# Side-chain changes in a nanobody modelled against a bacterial recombinase domain

The target is a bacterial resolvase/invertase-type recombinase catalytic domain-containing protein.

Target sequence: MKGQNIGYIRVSTVEQKPDRQLDGISLDKVFIDKVSGKDTNRPELSSMMQFVREGDTIFVHSLDRLARNLDDLRQIVQKLTSQKIRIQFVKES

Starting nanobody (both chains are numbered sequentially, without an antibody scheme): QVQLVETGGGLVQPGGSLRLSCTASGFIYRNEIMTWYRQAPGKQRELVAVIVLNDGSTNYTDSVRGRFTISRDNTKNMVYLQMNSLKPEDTAVYYCNVLTGNSWGQGTQVTVSS

Predicted complex (target, then binder):
Amino acid sequence: MKGQNIGYIRVSTVEQKPDRQLDGISLDKVFIDKVSGKDTNRPELSSMMQFVREGDTIFVHSLDRLARNLDDLRQIVQKLTSQKIRIQFVKES
Amino acid sequence: QVQLVETGGGLVQPGGSLRLSCTASGFIYRNEIMTWYRQAPGKQRELVAVIVLNDGSTNYTDSVRGRFTISRDNTKNMVYLQMNSLKPEDTAVYYCNVLTGNSWGQGTQVTVSS
């Protein structure tokens, strides 16, 4: 079976339109984390990491929506790469 | 599969500069993230810098922030790492890759010593 297109969205509770981050992309499933203030908890990222399988592609708007810093990004990428999962950033130029 | 070749390494004194180049052959998606990793002897390979090809957004590991600059030239399929204020702890073999790549080239050796 062809891999699924998975969306990951992270927004603050004050953002008005979180779904606009991945507009125009045909996604099979979307995981959305809503964070407030200093709360860095990301339960939907964790659920997504358990959901994805080899051949899936994760779409995320930008670096700062996926990872808090480069070390965090490295840990996420190393885990996904070991599972042969692609990550695509869709921020327009 | 994309093939990546690293060049520009060498021996420099502390405080010196080097510019590494990464030449890509094969297909790279326009929105791909290119990376530089480094590996010192006996240590695990570590991610140093990233750049999103389509918009030029970058990020760095803390130990190189402010000293290293990743950049790209999409017309030449080139990615660069400008390394300034080099320190002995920057001594390593440097590798470029796509963000999700699991195949590695030979890398380019950077040695910083007096």
């Amino acid at each position: 079976m062809k891999g699924q297109n998975i969306g990951y969205i992270r927004v603050s509770t004050v953002e008005q339109k979180p779904d606009r981050q991945l507009d125009g992309i045909s996604l099979d499933k979307v995981f959305i984390d809503k964070v407030s203030g200093k709360d860095t908890n990301r339960p939907e990222l964790s659920s997504m990491m358990q959901f994805v399988r080899e051949g899936d592609t994760i779409f995320v708007h930008s670096l700062d929506r996926l990872a808090r810093n480069l070390d965090d990004l490295r840990q996420i990428v190393q885990k996904l790469t070991s599972q042969k999962i692609r990550i695509q950033f869709v921020k327009e130029s | 599969q994309v093939q990546l070749v690293e060049t520009g390494g060498g021996l420099v004194q502390p405080g010196g500069s080097l510019r590494l180049s990464c030449t890509a052959s094969g297909f790279i998606y326009r929105n791909e993230i290119m990376t530089w990793y480094r590996q010192a002897p006996g240590k695990q390979r570590e991610l140093v810098a990233v750049i999103v090809l389509n918009d030029g957004s970058t990020n760095y590991t803390d130990s190189v922030r402010g000293r290293f600059t990743i950049s790209r030239d999409n017309t030449k399929n080139m990615v660069y790492l400008q390394m300034n204020s080099l320190k002995p702890e920057d001594t390593a073999v440097y590798y470029c890759n796509v963000l999700t790549g699991n195949s590695w080239g030979q890398g380019t050796q950077v040695t910083v010593s007096s």

All structures and binding effects described here are computed, and experiments might show otherwise.

## Round 1: V50L + D55S

Introduced into the starting design, which is the first reference, V50L + D55S produces a predicted loss in binding. Both positions lie in the binder's CDR2. In the reference, V50 rests against the target's helical L70 and L73, while D55 only grazes its K91, E92 and S93. The variant cannot be placed reliably on the target. Leucine may crowd the space that valine fills, but the two changes cannot be separated, and neither is kept.

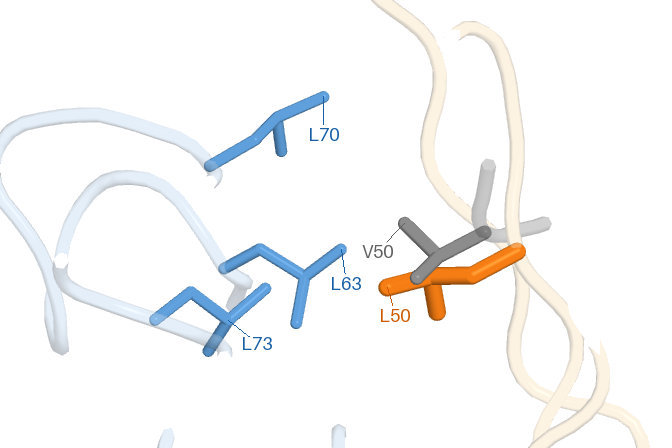
V50L beside target L63, L70 and L73, with the old side chain gray, the new one orange and the target's residues blue. Throughout, dashed lines are the polar contacts of just the one model drawn; the text follows the consensus of the predictions, so the two can differ.

## Round 2: Y29H

With Y29H in place, the target is predicted to be engaged better than by the reference. Neither tyrosine nor histidine at this CDR1 position makes steady contact with the target. Elsewhere, binder N31 gains a hydrogen bond to the backbone of target I87, and binder V50 loses touch with target L73. The benefit therefore appears indirect, perhaps through a shift in the loop. The Y29H design becomes the reference.

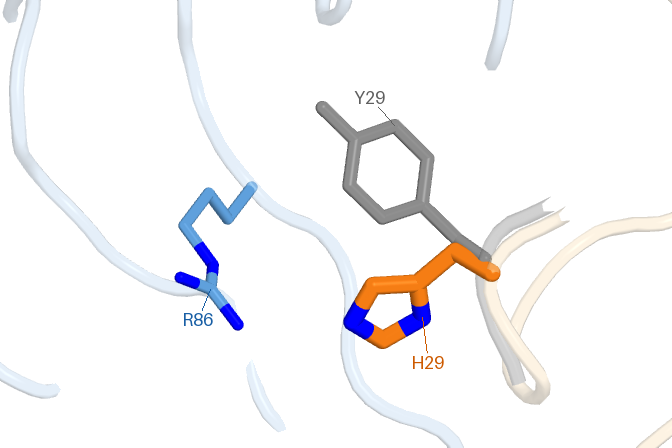
Y29H near target R86, with the old binder laid onto the new pose.

## Round 3: N54Y

Here N54Y is examined, and predicted binding is diminished by it. N54 sits in CDR2 at the margin of the interface, brushing target F89 and S93. With tyrosine there, no dependable binding geometry emerges. Such light original contacts do not explain the loss, and the reference keeps its asparagine.

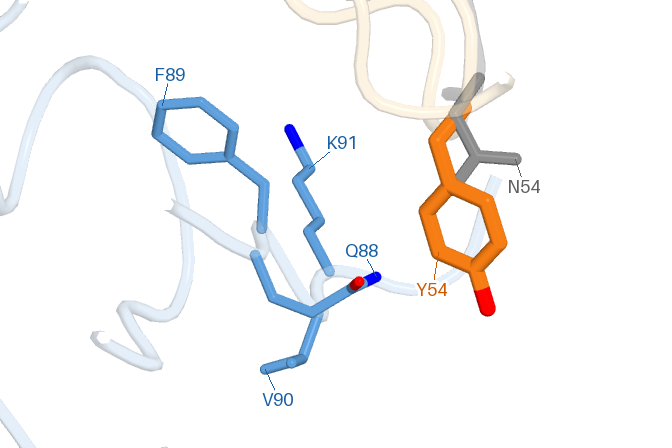
N54Y alongside target Q88, F89, V90 and K91.

## Round 4: L99A

L99A is evaluated for its effect on binding, and the prediction is strongly unfavorable. L99, in CDR3, lies against L73, R74 and V77 on a target helix, and the alanine variant has no reliable pose. Leucine can cover both the nonpolar residues and the hydrocarbon portion of the arginine. A lone methyl group probably leaves much of that surface uncovered. L99 is retained.

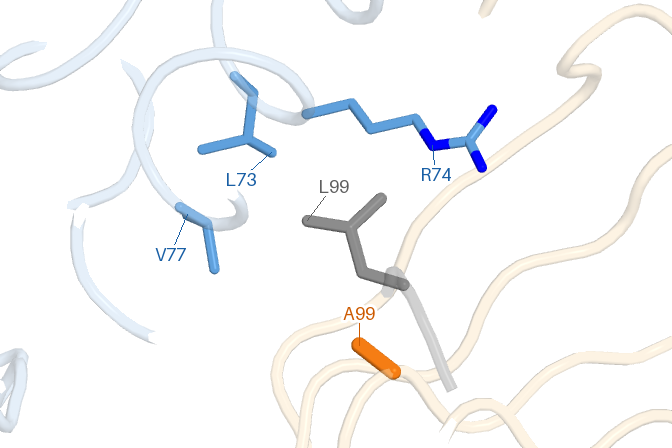
L99A opposite target L73, R74 and V77, with the variant laid onto the earlier design's pose.

## Round 5: N54F

Introduced into the reference, N54F produces essentially no net change in predicted binding. The asparagine skims target F89 and S93, and the phenylalanine skims F89, V90 and K91 just as lightly. An aromatic ring can thus be accommodated here, although it seems to bury too little surface to help. The change is not adopted.

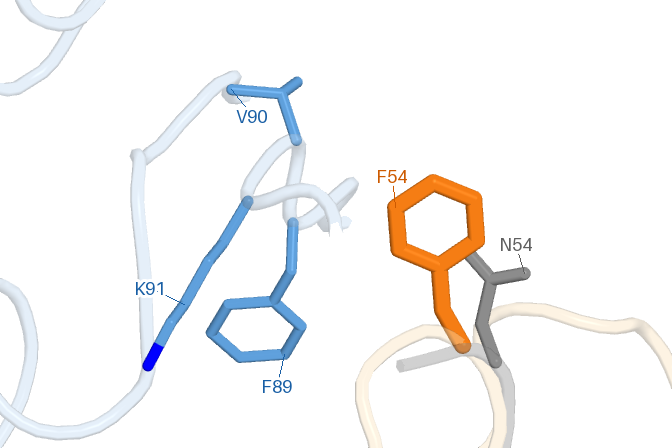
N54F next to target F89, V90 and K91.

## Round 6: V50I

With V50I in place, modelled engagement of the target is far worse than for the reference. V50 contacts target L70, whereas the isoleucine variant yields no trustworthy complex. Isoleucine keeps the branching and nonpolar character of valine and adds only one carbon, which suggests a tight limit on space. The leucine variant of round 1 is consistent with this reading. Valine stays.

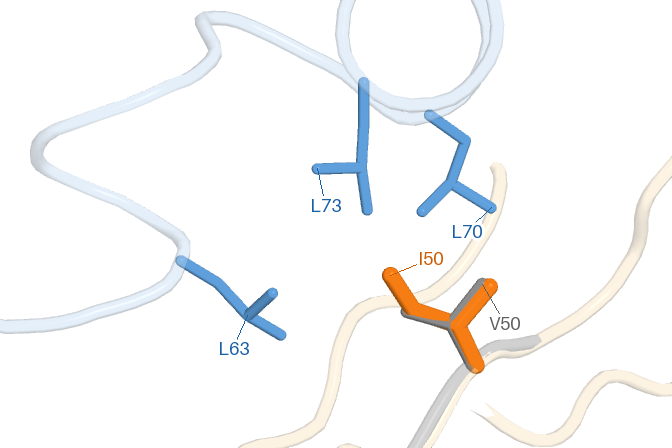
V50I facing target L63, L70 and L73, with the variant superposed on the earlier design's pose.

## Round 7: N59R + L99F

Here N59R + L99F is examined, and predicted binding is greatly diminished. In the reference, N59 of CDR2 leans on target L70, and L99 covers target L73, R74 and V77. The variant's placement is uncertain. A long, charged arginine may suit the nonpolar L70 poorly, and a rigid ring may not follow the helix surface as leucine does. Either could be responsible, and both are discarded.

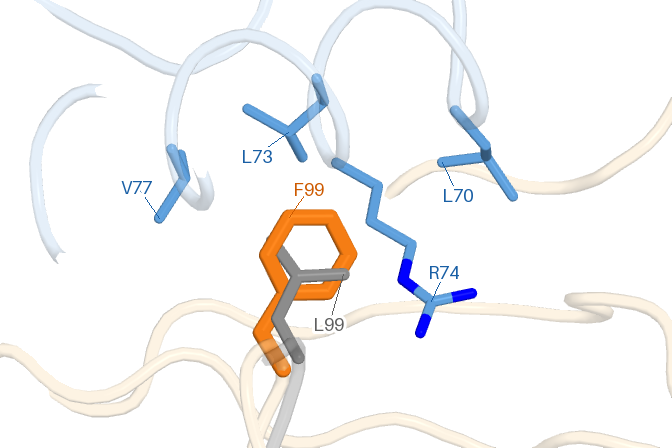
L99F against target L70, L73, R74 and V77, with the variant laid onto the earlier design's pose.

## Round 8: I28F + N54Y

I28F + N54Y is evaluated, and the predicted effect on binding is about neutral. Position 28 in CDR1 has no lasting target contact with either side chain. Y54 touches target F89, K91 and S93 only lightly, and the hydrogen bond from binder N31 to the target's I87 backbone disappears. Because Y54 is tolerated here, its loss in round 3 is unlikely to reflect an unavoidable clash, though the contacts do not explain the difference. The reference stands.

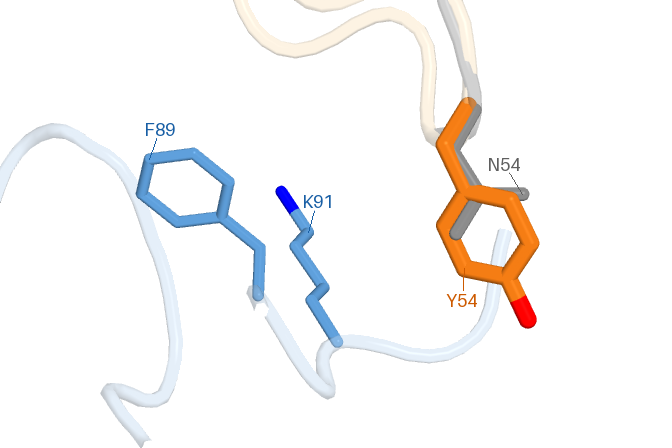
N54Y beside target F89 and K91.

## Round 9: H29W + L99Y

Introduced into the reference, H29W + L99Y produces a large predicted loss in binding. H29 has no steady partner on the target, while L99 sits on its L73, R74 and V77. No convincing pose is found for the variant. Tyrosine, which brings a ring and a polar hydroxyl to a largely nonpolar patch, is the likelier cause, but round 2 shows that position 29 can matter without direct contact. Neither change is kept.

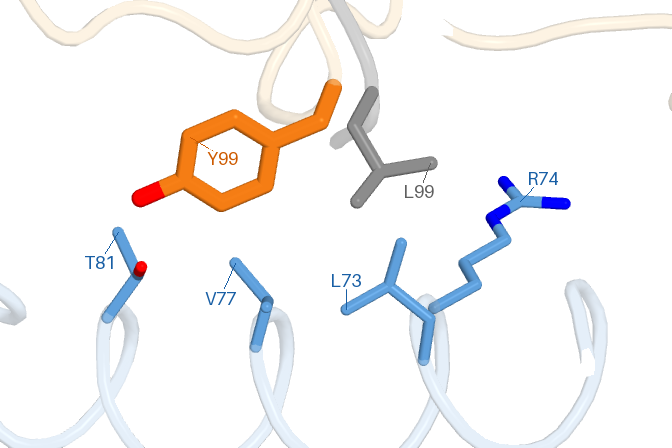
L99Y near target L73, R74, V77 and T81, with the variant overlaid on the earlier design's pose.

## Round 10: S57D

With S57D in place, the target is predicted to be engaged far better than by the reference. In CDR2, S57 simply rests against target L63. Aspartate keeps that contact, hydrogen-bonds to the L63 backbone, and lies against target K91, with which it forms a salt bridge. A short carboxylate seems well matched to a site offering both a backbone donor and a positive charge.

Binder V50 also regains target L73, while the bond from binder N31 to the target's I87 backbone is lost and so appears dispensable. S57D joins Y29H in the new reference.

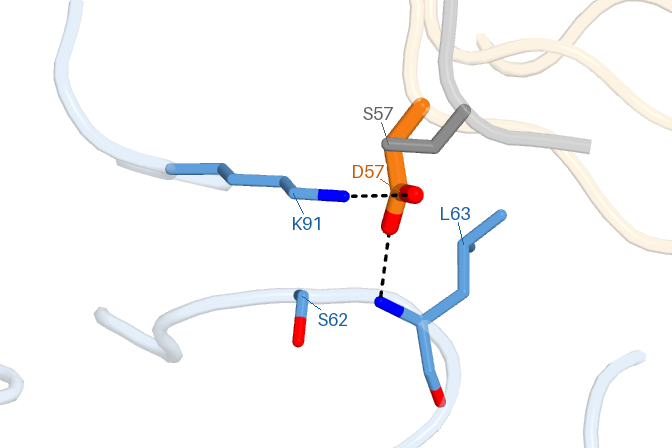
S57D among target S62, L63 and K91.

## Round 11: T100I

Here T100I is examined, and predicted binding is largely unaffected. T100 in CDR3 nestles against target V77 and Q78, whereas isoleucine only grazes V77 and T81. Binder Y37, in the framework, loses its hydrogen bond to target R74, while binder N31 gains contact with target I87 and a hydrogen bond to its backbone. These gains and losses may offset one another. Threonine is retained.

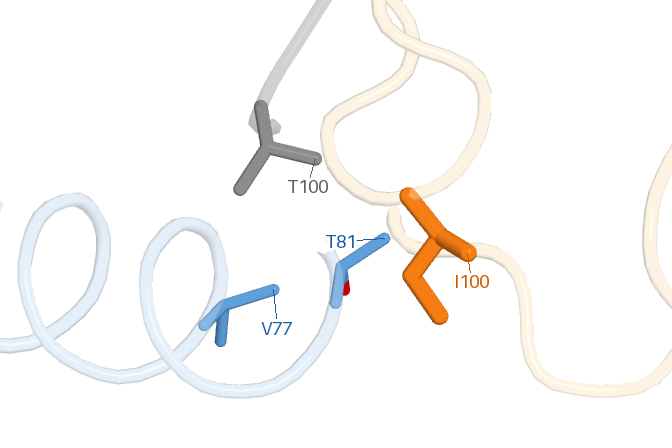
T100I by target V77 and T81, with the old binder laid onto the new pose.

## Round 12: D57Y + L99E

D57Y + L99E is evaluated, and the prediction for binding is strongly unfavorable. The pair removes the carboxylate that links the binder to target K91 and the L63 backbone, and it puts a charge where leucine covered target L73, R74 and V77. The resulting complex cannot be modelled with confidence. Glutamate might in principle pair with R74, but no benefit is evident. The blame cannot be divided between the changes, and both are dropped.

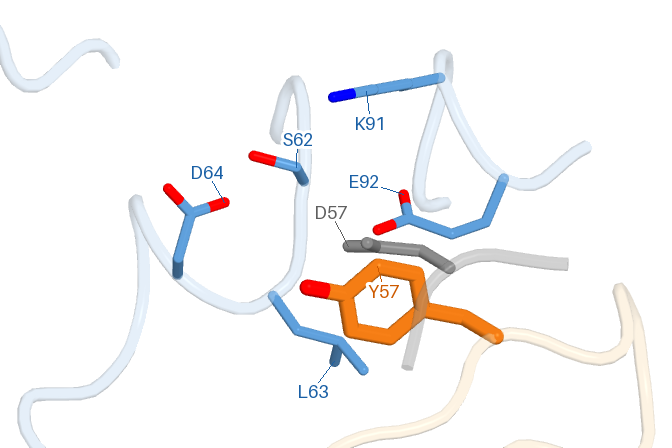
D57Y with target S62, L63, D64, K91 and E92.

## Round 13: N31I

Introduced into the reference, N31I produces no appreciable change in predicted binding. N31 in CDR1 brushes the target strand at I87 and Q88, and isoleucine brushes R86 and I87. Binder D55 also comes to rest against target E92. The similar results for polar and nonpolar side chains suggest that position 31 contributes little in this design, and the change is not carried forward.

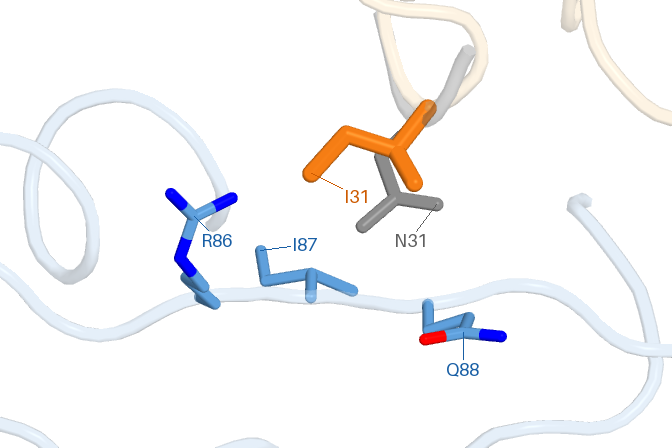
N31I alongside target R86, I87 and Q88.

## Round 14: H29S + I33L

With H29S + I33L in place, the target is predicted to be engaged about as well as by the reference. Serine at position 29, like histidine, has no steady target contact. At position 33, also in CDR1, leucine preserves the contact that isoleucine makes with target F89 and additionally reaches target L73. Binder D55 again meets target E92. The wider nonpolar contact brings no net gain, although the two changes could mask each other. The reference is unchanged.

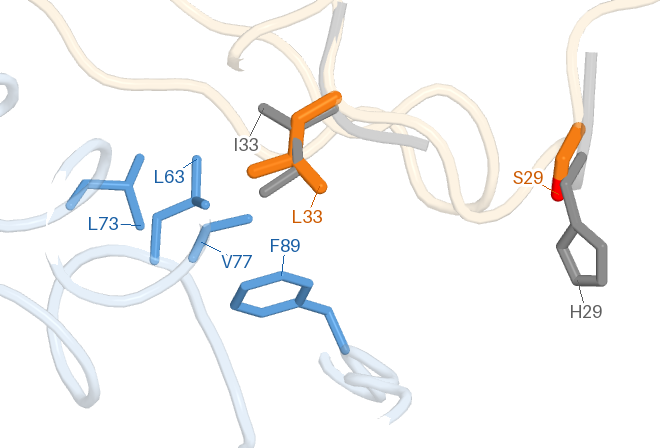
I33L and H29S, with target L63, L73, V77 and F89 drawn.

## Round 15: L99A

Here L99A is examined in a reference that now carries D57, and predicted binding is sharply diminished. As in round 4, shortening the side chain that covers target L73, R74 and V77 leaves the binder without a dependable pose. The salt bridge available in CDR2 apparently cannot make up for the missing nonpolar contact in CDR3. Leucine stays.

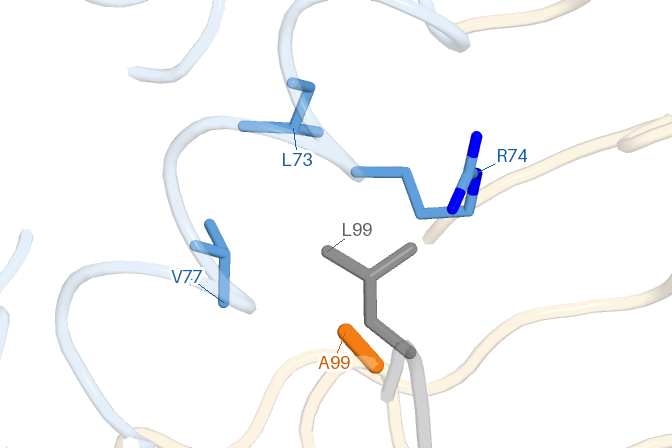
L99A facing target L73, R74 and V77.

## Round 16: I33L + D55N

I33L + D55N is evaluated for its effect on binding, and the prediction is favorable. L33 lies against target F89, as I33 does. D55 merely skims target F89, V90, K91 and S93, whereas N55 hydrogen-bonds to the backbone at F89 and K91. Unlike a carboxylate, an amide can donate hydrogen bonds as well as accept them, and it brings no negative charge near target E92.

These bonds, together with the neutral result in round 14, point toward D55N as the main contributor, but it is not tested alone. Both changes enter the reference.

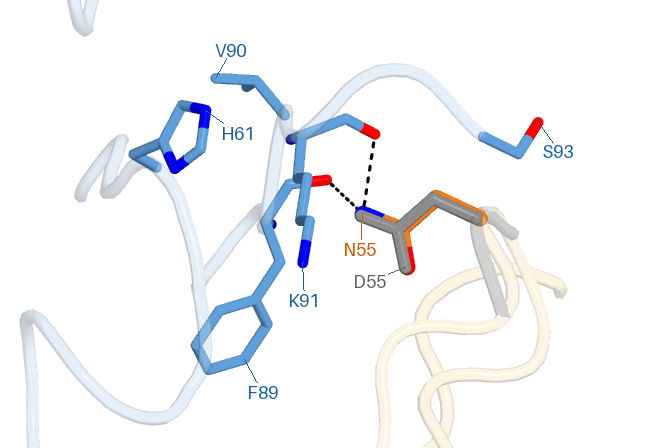
D55N near target H61, F89, V90, K91 and S93.

## Round 17: V52S + L99F

Introduced into the reference, V52S + L99F produces a large loss in predicted binding. V52 in CDR2 spans target L63 and F89, and L99 covers target L73, R74 and V77. The variant has no well-defined position on the target. A small, polar serine would plausibly give up nonpolar contact, and phenylalanine may fit the helix poorly. As in round 7, L99F has a companion change, so its own cost is unknown. Neither is kept.

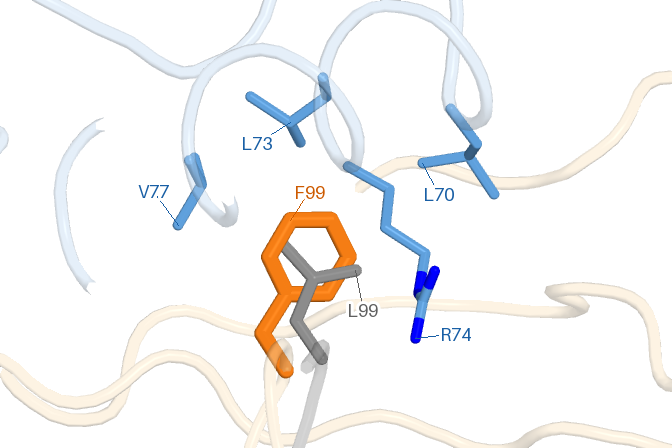
L99F beside target L70, L73, R74 and V77.

## Round 18: D57W

With D57W in place, the target is predicted to be engaged far worse than by the reference. Aspartate bonds to the target's L63 backbone and pairs with its K91, while the tryptophan variant cannot be placed reliably. The indole cannot form the salt bridge and may be too bulky for the site. This single change agrees with rounds 10 and 12 in favoring a compact acidic residue, and D57 is retained.

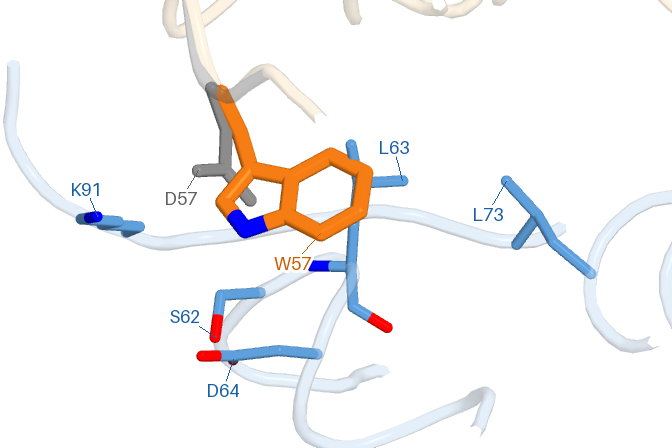
D57W among target S62, L63, D64, L73 and K91, with the variant laid onto the earlier design's pose.

## The final design

The best design overall is the reference from round 16, which carries Y29H + I33L + D55N + S57D. It is predicted to bind far better than the starting nanobody, and its interface is modelled with confidence.

Final sequence: QVQLVETGGGLVQPGGSLRLSCTASGFIHRNELMTWYRQAPGKQRELVAVIVLNNGDTNYTDSVRGRFTISRDNTKNMVYLQMNSLKPEDTAVYYCNVLTGNSWGQGTQVTVSS

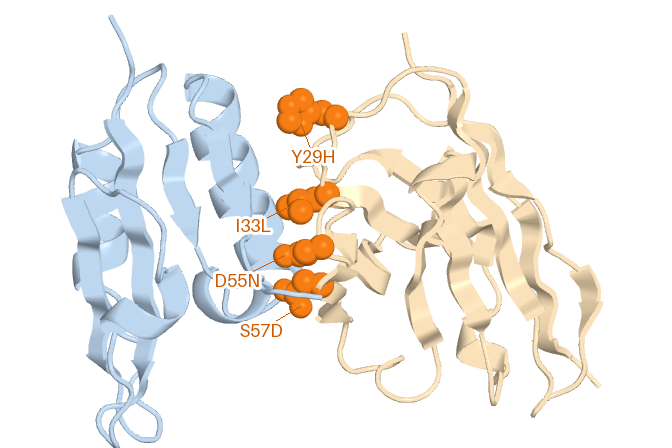
The whole final complex, with the target pale blue, the binder pale orange and the side chains that differ from the start as orange spheres.

## What the target asks of a binder

The predictions favor closely fitted aliphatic side chains over the target's nonpolar surface. Binder L99 covers target L73, R74 and V77, V50 meets L70 and L73, V52 spans L63 and F89, and leucine or isoleucine at position 33 rests on F89. Around them, binder L47 and N59 contact target L70, T100 contacts V77 and Q78, and Y37 hydrogen-bonds to R74. Of these supporting positions, the two in the framework, 37 and 47, are untested.

Beside this surface, the predictions favor short polar side chains with specific partners. Aspartate at binder position 57, which engages target K91 and the L63 backbone, gives the largest predicted gain. Asparagine at 55 bonds to the target backbone at F89 and K91, although its benefit is seen only together with I33L.

The clearest things to avoid are shrinking L99, enlarging V50 and replacing D57 with a bulky aromatic residue. Aromatic or acidic residues at 99, serine at 52 and arginine at 59 also appear only in variants with far weaker predicted binding, but always alongside another change. Larger or more nonpolar side chains at binder positions 28, 31, 54 and 100 bring no predicted gain, while histidine in place of Y29 appears to help indirectly.